The target was ADP-ribose pyrophosphatase from Anaerolineae.

Target sequence: MEEKIVGTTRVYDGKLVKVDKLTVQLPDEAIALREVIKHPGAVAIVPLDEDQNVLMVRQFRIAAQRQLLEIPAGTLEPNEEPDLAAVREMREETGYQPQQIQHIGGVYPAPGYTTEYIHLYYATDLVESPLEQDSDEFIDLVRMPLSQAIDMVADGQIDDGKTIAGLLRVARMLGR

Starting minibinder: MTIKMKLSEEELKELQKFMFEKVGMKLKVRPNGFASIFVFEFENALYLLRIEDKGDYYNVKITLMERN

This is the structural model for those sequences.
């Protein structure tokens, strides 16, 4: 059973996100309002080095009001292909370029109110090939065994949704 | 610049041979429903190569990322 969009009003037009109020017709033909945050989409990458360490980043997240431990990730630029964004974000946030990446699906972090979809990648054969970070980004690189990262997911020390999804999906792919 | 192709299995094997001989990269294509992607340097340029197994053929996309 589907909801049909019958009207749209843009109520906030921000630099990253835009907010629409949607007028929808429910399956019983009743009318309801939905608040939807429009987001351009993102990529997130689980990068493993040759020693089975995952490269992660630690950065402050204002919405959570603390530092989070996350896999490298970033918002798609206008008209940017996700595969290219994955390589760019890797280079910007970790200083490494993967020679091999595999698209491993994606995740909706919060489909109840945002269109954001995060394309997930598994990356290997890492070589140094840095790009400059944006001047307002402060990111610490953290390298740890994949098994340790999985344990941190299991005990609640990692609570970023895309990071949980990416780490567990890769762990399952690798039989771990 | 992006080039898109549909390759037969035989044509993919030719591409795999070229990549191994000229670039030193083994193209291991996984049939698990998602694309295999390779990033490599060739003749002073960086390329992204995307390969999707479609069953009867392979969709292949080559994108020039940067020139040196």
């Amino acid at each position: 059973m589907e909801e049909k969009i019958v009207g749209t009003t843009r109520v906030y037009d921000g630099k990253l996100v835009k907010v629409d109020k949607l007028t929808v017709q429910l399956p019983d033909e009743a009318i309801a309002l939905r608040e939807v945050i429009k987001h351009p989409g993102a990529v997130a990458i689980v990068p493993l080095d040759e020693d089975q360490n995952v490269l992660m980043v630690r950065q402050f997240r204002i919405a959570a009001q603390r530092q989070l431990l996350e896999i490298p990730a970033g918002t798609l630029e206008p008209n940017e292909e996700p595969d290219l964004a994955a390589v760019r974000e890797m280079r910007e946030e970790t200083g490494y370029q993967p020679q091999q990446i595999q698209h491993i699906g994606g995740v909706y972090p919060a489909p109840g109110y945002t269109t954001e979809y995060i394309h997930l990648y598994y990356a290997t054969d890492l070589v140094e090939s840095p790009l400059e970070q944006d001047s307002d980004e402060f990111i610490d690189l953290v390298r740890m065994p994949l098994s340790q990262a999985i344990d941190m997911v299991a005990d609640g020390q990692i609570d970023d949704g895309k990071t949980i999804a990416g780490l567990l999906r890769v762990a399952r792919m690798l039989g771990r | 610049m992006t080039i898109k192709m549909k390759l037969s299995e035989e044509e993919l094997k030719e591409l795999q041979k070229f990549m191994f001989e000229k670039v030193g990269m083994k193209l291991k294509v996984r049939p698990n429903g998602f694309a295999s992607i390779f990033v490599f340097e060739f003749e002073n340029a960086l390329y992204l190569l995307r390969i999707e197994d479609k069953g009867d053929y392979y969709n292949v996309k080559i994108t020039l990322m940067e020139r040196n």

Nothing here was measured: all structures and effects on binding were computational predictions.

## Trial 1

We began with V39→T + T63→I. On the binder's second strand, V39 lay against target Q97 and Q99, pairing backbones with Q99. On its fourth, T63 touched target helix residue L84.

Predicted affinity was higher, and this became the parent sequence, the one carried forward. T39 kept the pairing and hydrogen-bonded to Q97 and the P98 backbone, while I63 still met L84. A hydroxyl plausibly suited the polar strand, and isoleucine the greasy leucine, though their contributions were not separated.

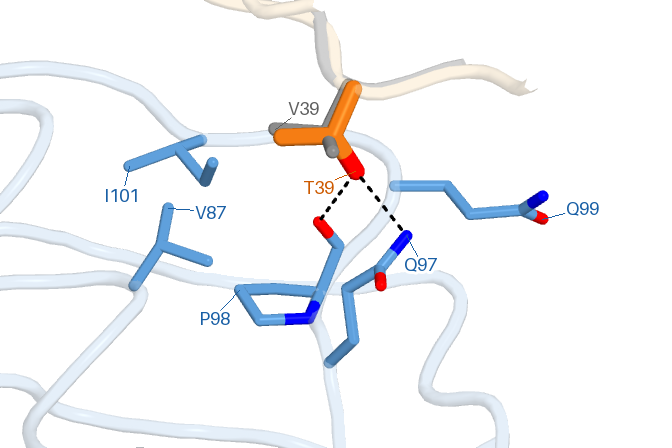
V39→T near target V87, Q97, P98 and Q99, with the old side chain gray, the new one orange and target residues blue. Here and below, any dashes link polar atoms that lie close in one sampled model; some don't hold up in repeat predictions, and the text doesn't count them.

## Trial 2

Next came I37→F + E66→F. Binder strand residue I37 contacted target D83, I101 and Y121 and paired backbones with I101; E66 formed a salt bridge with target R91.

The variant was a far poorer predicted binder and was dropped. It could not be placed reliably on the target, so crowding and lost charge attraction remained guesses.

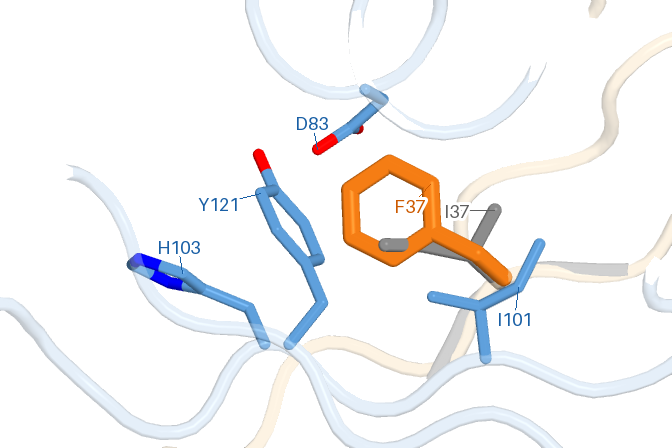
I37→F, laid onto the earlier design's pose, near target D83, I101 and Y121.

## Trial 3

This trial combined F34→L + R50→P + M65→K + E66→Y. The binder's loop residue F34 touched target I104, and M65 touched L84 and V87. R50, on the third strand, formed a salt bridge with target D83, as E66 did with R91.

The modelled interface deteriorated sharply. L34 reached Q102 as well as I104, but K65 lost V87, and both bridges disappeared, although binder E41 picked up R91. Proline may also have distorted the strand. The parent stayed.

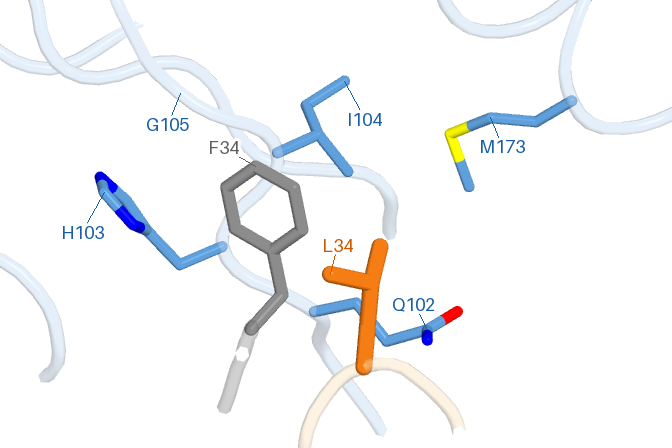
F34→L near target Q102, H103 and I104.

## Trial 4

S36→N changed a second-strand serine that hydrogen-bonded to target Q102.

Predicted affinity hardly moved, and serine stayed. Asparagine only grazed target Q100, I101 and Q102, suggesting that this hydrogen bond was dispensable.

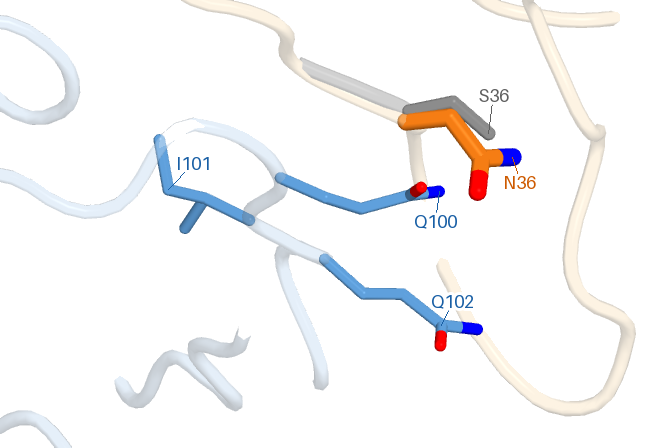
S36→N beside target Q100, I101 and Q102.

## Trial 5

In L7→M + F34→L, the binder's first-strand L7 had no lasting target contact, while F34 rested on target I104.

The pair was expected to leave affinity about the same and was not kept. M7 remained out of contact, and L34 met H103 and I104, so the aromatic ring seemed unnecessary.

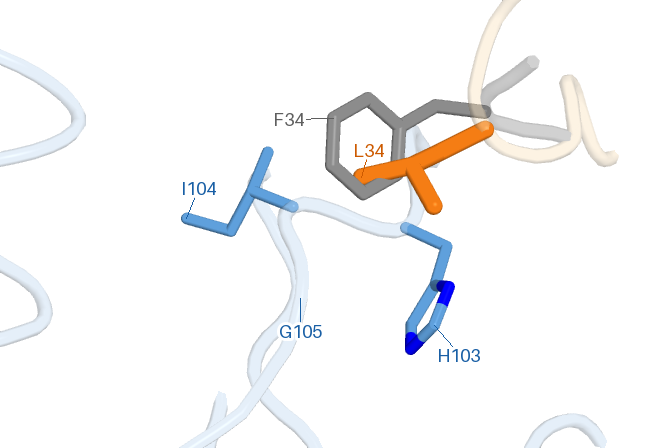
F34→L beside target H103, I104 and G105.

## Trial 6

We then had M25→Q + F34→L + A35→D + F42→Y. In the binder's loops, M25 brushed target Q99, F34 touched I104, and A35 paired backbones with H103. Strand residue F42 made no persistent contact.

Together they were predicted to stabilize the complex, giving a new parent. Q25 and Y42 added no contacts, and D35 gave up the pairing, merely skimming Q102. But the binder's P31 and L34 backbones and N32 now hydrogen-bonded to target Q102, and N32 also touched M173. This rearranged loop probably helped, although no single mutation could be credited.

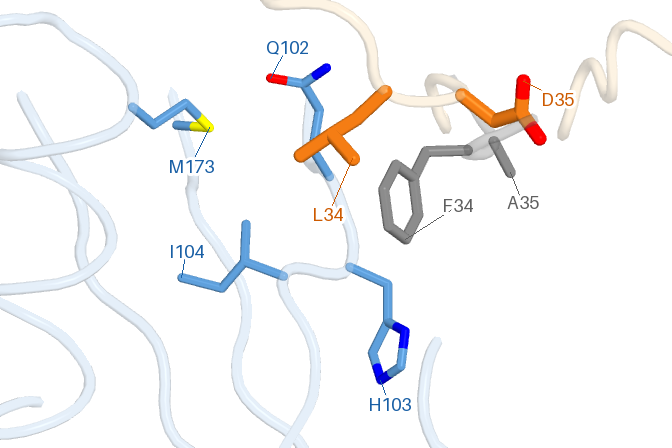
F34→L + A35→D near target Q102, H103 and I104, with the old binder laid onto the new pose.

## Trial 7

N32→Q + T39→F altered two polar binder residues. N32 engaged target Q102 and M173, while T39 touched V87 and hydrogen-bonded to Q97, P98 and Q99.

The mutations were expected to reduce affinity greatly and were discarded. No dependable binding arrangement emerged. Phenylalanine lacked the hydroxyl and glutamine lengthened the side chain, so either might have been responsible.

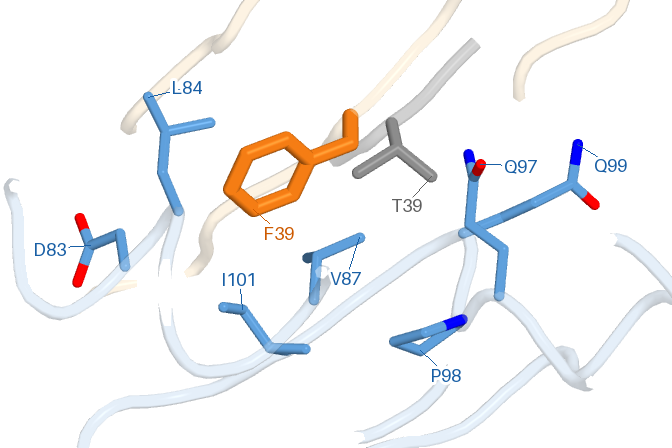
T39→F near target V87, Q97, P98 and Q99.

## Trial 8

Here the mutations were P31→L + I37→F + R50→K + M65→L. The binder's P31 backbone bonded to target Q102, I37 sat against D83 and I101, R50 bridged to D83, and M65 covered L84 and V87.

Predicted affinity was much lower, and the parent stood. Yet L31 kept its bond, F37 added Y121, and K50 retained the salt bridge. L65 lost V87 and binder N32 lost its Q102 bond, but the contacts did not readily explain so large a drop.

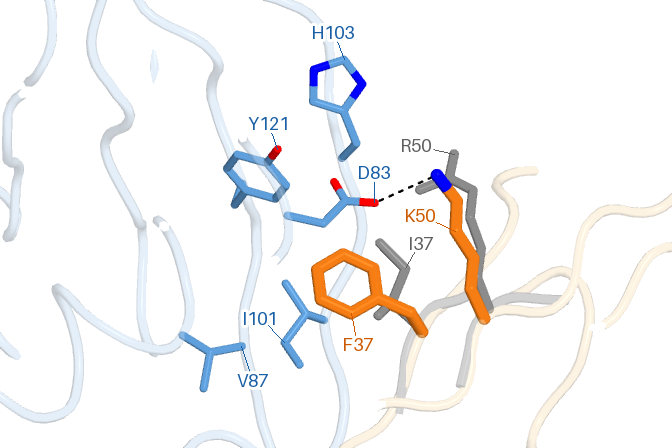
I37→F + R50→K near target D83, I101 and Y121.

## Trial 9

R50→M, on its own, replaced the binder arginine paired with target D83.

It was predicted to destabilize the complex severely, so arginine stayed. Methionine scarcely reached D83, and binder P31 and N32 lost their hold on the target. The positive charge apparently mattered, perhaps also by keeping the binder positioned for those loop contacts.

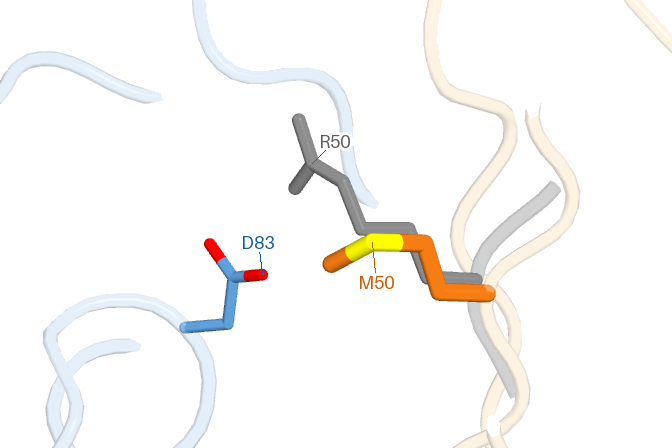
R50→M beside target D83.

## Trial 10

Next was P31→D + N32→D + R50→D + I63→V. Binder P31 and N32 bonded to target Q102, R50 paired with D83, and I63 lay on L84.

The modelled interface deteriorated, and the variant was set aside. V63 still touched L84, but both new loop aspartates were out of contact. D50 put negative charge beside D83, probably turning attraction into repulsion.

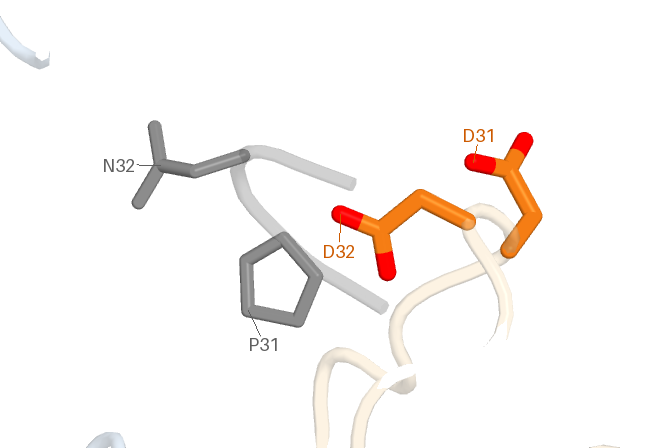
N32→D + P31→D, with the old binder laid onto the new pose and no target residue close enough to draw.

## Trial 11

V29→I enlarged a binder loop residue that had no regular contact with the target.

This was a better predicted binder and became the parent. I29 made no lasting contact either, but binder Q25 gained a hydrogen bond to the target's Q99 backbone, and S36 gained one to Q100. The effect was presumably indirect, perhaps through the loop's shape.

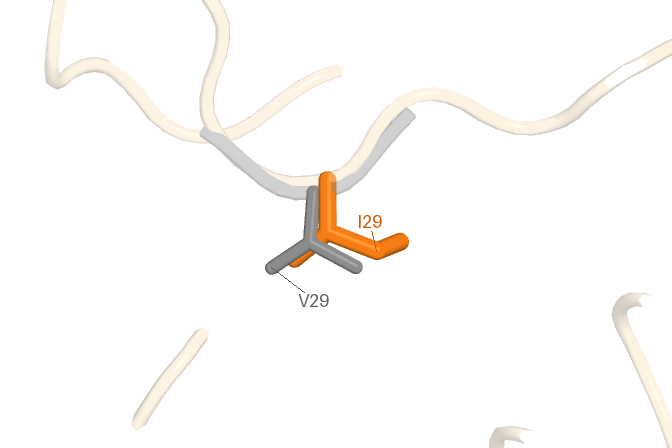
V29→I, with no target residue close enough to draw.

## Trial 12

P31→T + S36→N + I37→M + T39→I followed. Binder P31 and S36 bonded to target Q102 and Q100, respectively. I37 contacted D83 and I101, and T39 bonded to Q97, P98 and Q99.

Predicted affinity fell steeply, leaving the parent in place. N36 kept its bond and M37 touched more of the target, but T31 lost contact. I39 retained the backbone pairing without the bonds to Q97 and P98. Extra nonpolar contact apparently could not replace the lost hydrogen bonds.

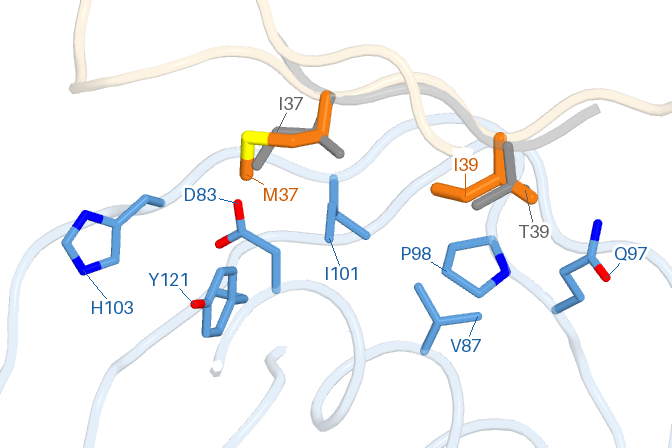
I37→M + T39→I near target D83, Q97, P98 and I101.

## Trial 13

I37→L + R50→V changed two binder neighbours of target D83: the isoleucine that also met I101, and the salt-bridging arginine.

The result was a much poorer predicted binder and was not retained. L37 preserved isoleucine's contacts, but V50 hardly met D83, and binder D35 now lay near that like charge. P31 and N32 let go, as with R50→M, pointing to the missing arginine as a likely cause.

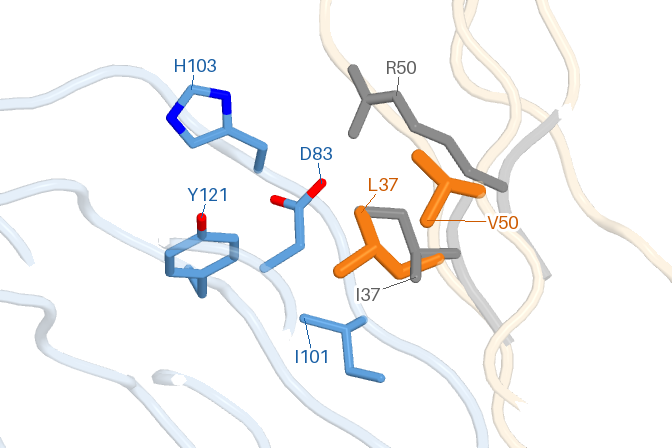
I37→L + R50→V near target D83 and I101.

## Trial 14

In P31→T + I37→P + L46→K + E66→K, the original binder residues met target Q102, I101, Q97 and R91, respectively.

These mutations were predicted to destabilize the complex greatly and were dropped. The binder's placement was uncertain. Proline lacks the backbone NH used in strand pairing, and K66 might have repelled R91, but neither explanation was isolated.

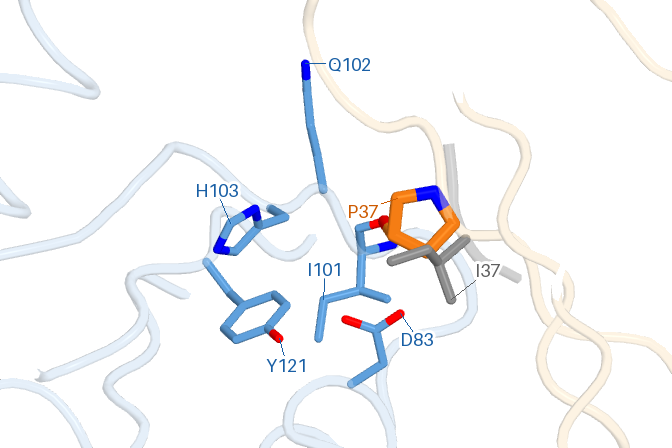
I37→P near target D83, I101 and Y121.

## Trial 15

D35→A + I63→T restored two starting residues. Binder D35 lightly touched target I101 and Q102, and I63 rested on L84.

The modelled interface deteriorated badly, so neither reversal was kept. T63 still met L84, but A35 made no sustained contact, and binder P31 and N32 lost Q102. Aspartate may have supported the loop's arrangement, or isoleucine may have suited L84 better.

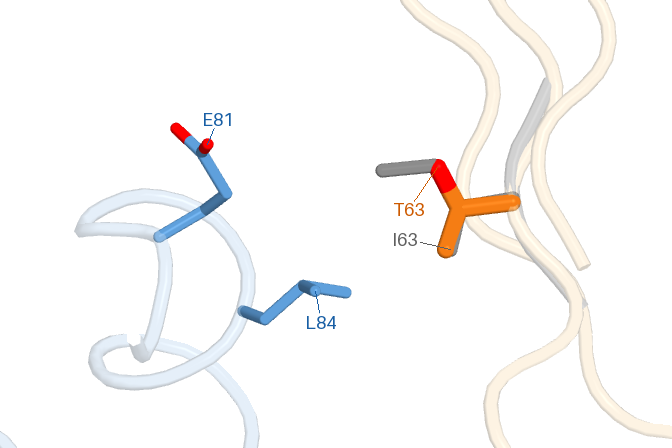
I63→T near target E81 and L84.

## Trial 16

N32→I + S36→L replaced the binder residues that hydrogen-bonded to target Q102 and Q100.

The pair was expected to reduce affinity sharply and was rejected. Neither new residue held contact, and the binder's P31 and L34 backbone bonds to Q102 vanished too. Nonpolar side chains seemed ill suited to these glutamines.

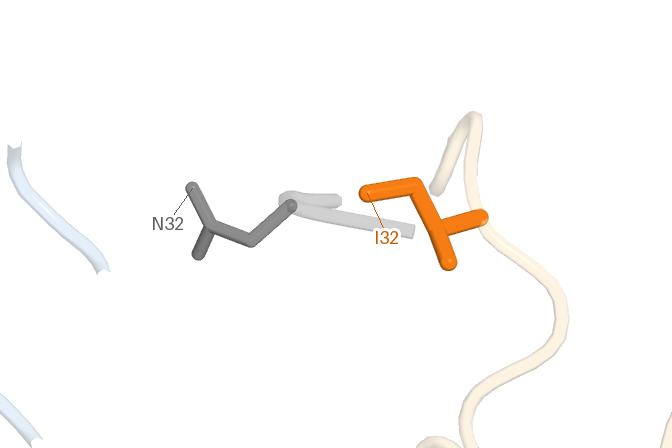
N32→I, with the old binder laid onto the new pose and no target residue close enough to draw.

## The final design

The best design came from trial 11 and carried M25→Q + V29→I + F34→L + A35→D + V39→T + F42→Y + T63→I. Its predicted affinity was far higher than the starting design's, and its interface was modelled with confidence.

Final sequence: MTIKMKLSEEELKELQKFMFEKVGQKLKIRPNGLDSIFTFEYENALYLLRIEDKGDYYNVKIILMERN

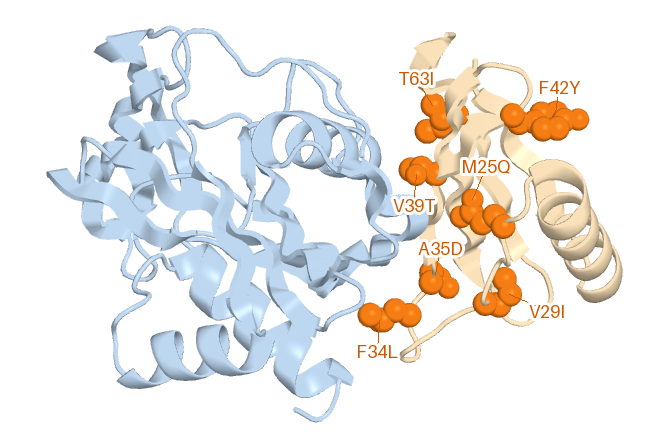
The final complex, with the target pale blue, the binder pale orange and side chains that differ from the start as orange spheres.

So what did this target want? Along its strand, the predictions favored backbone pairing from binder I37 and T39 to target I101 and Q99, with threonine's hydroxyl available for Q97 and P98. They favored polar residues at binder 32 and 36, and a loop presenting P31, N32 and L34 to target Q102, probably helped indirectly by I29.

On the target's helix, the favored design laid nonpolar L48, I63 and M65 over L84, with M65 reaching V87. Around them, binder R50, K61 and E66 complemented target D83, E81 and R91. The evidence was clearest for R50; K61 was never varied.

The predictions argued against removing or reversing the charge at binder position 50. Less certainly, because those mutations came in groups, they disfavored replacing E66, proline within the strands, aromatic bulk at 37 or 39, and nonpolar replacements at 32, 36 or 39.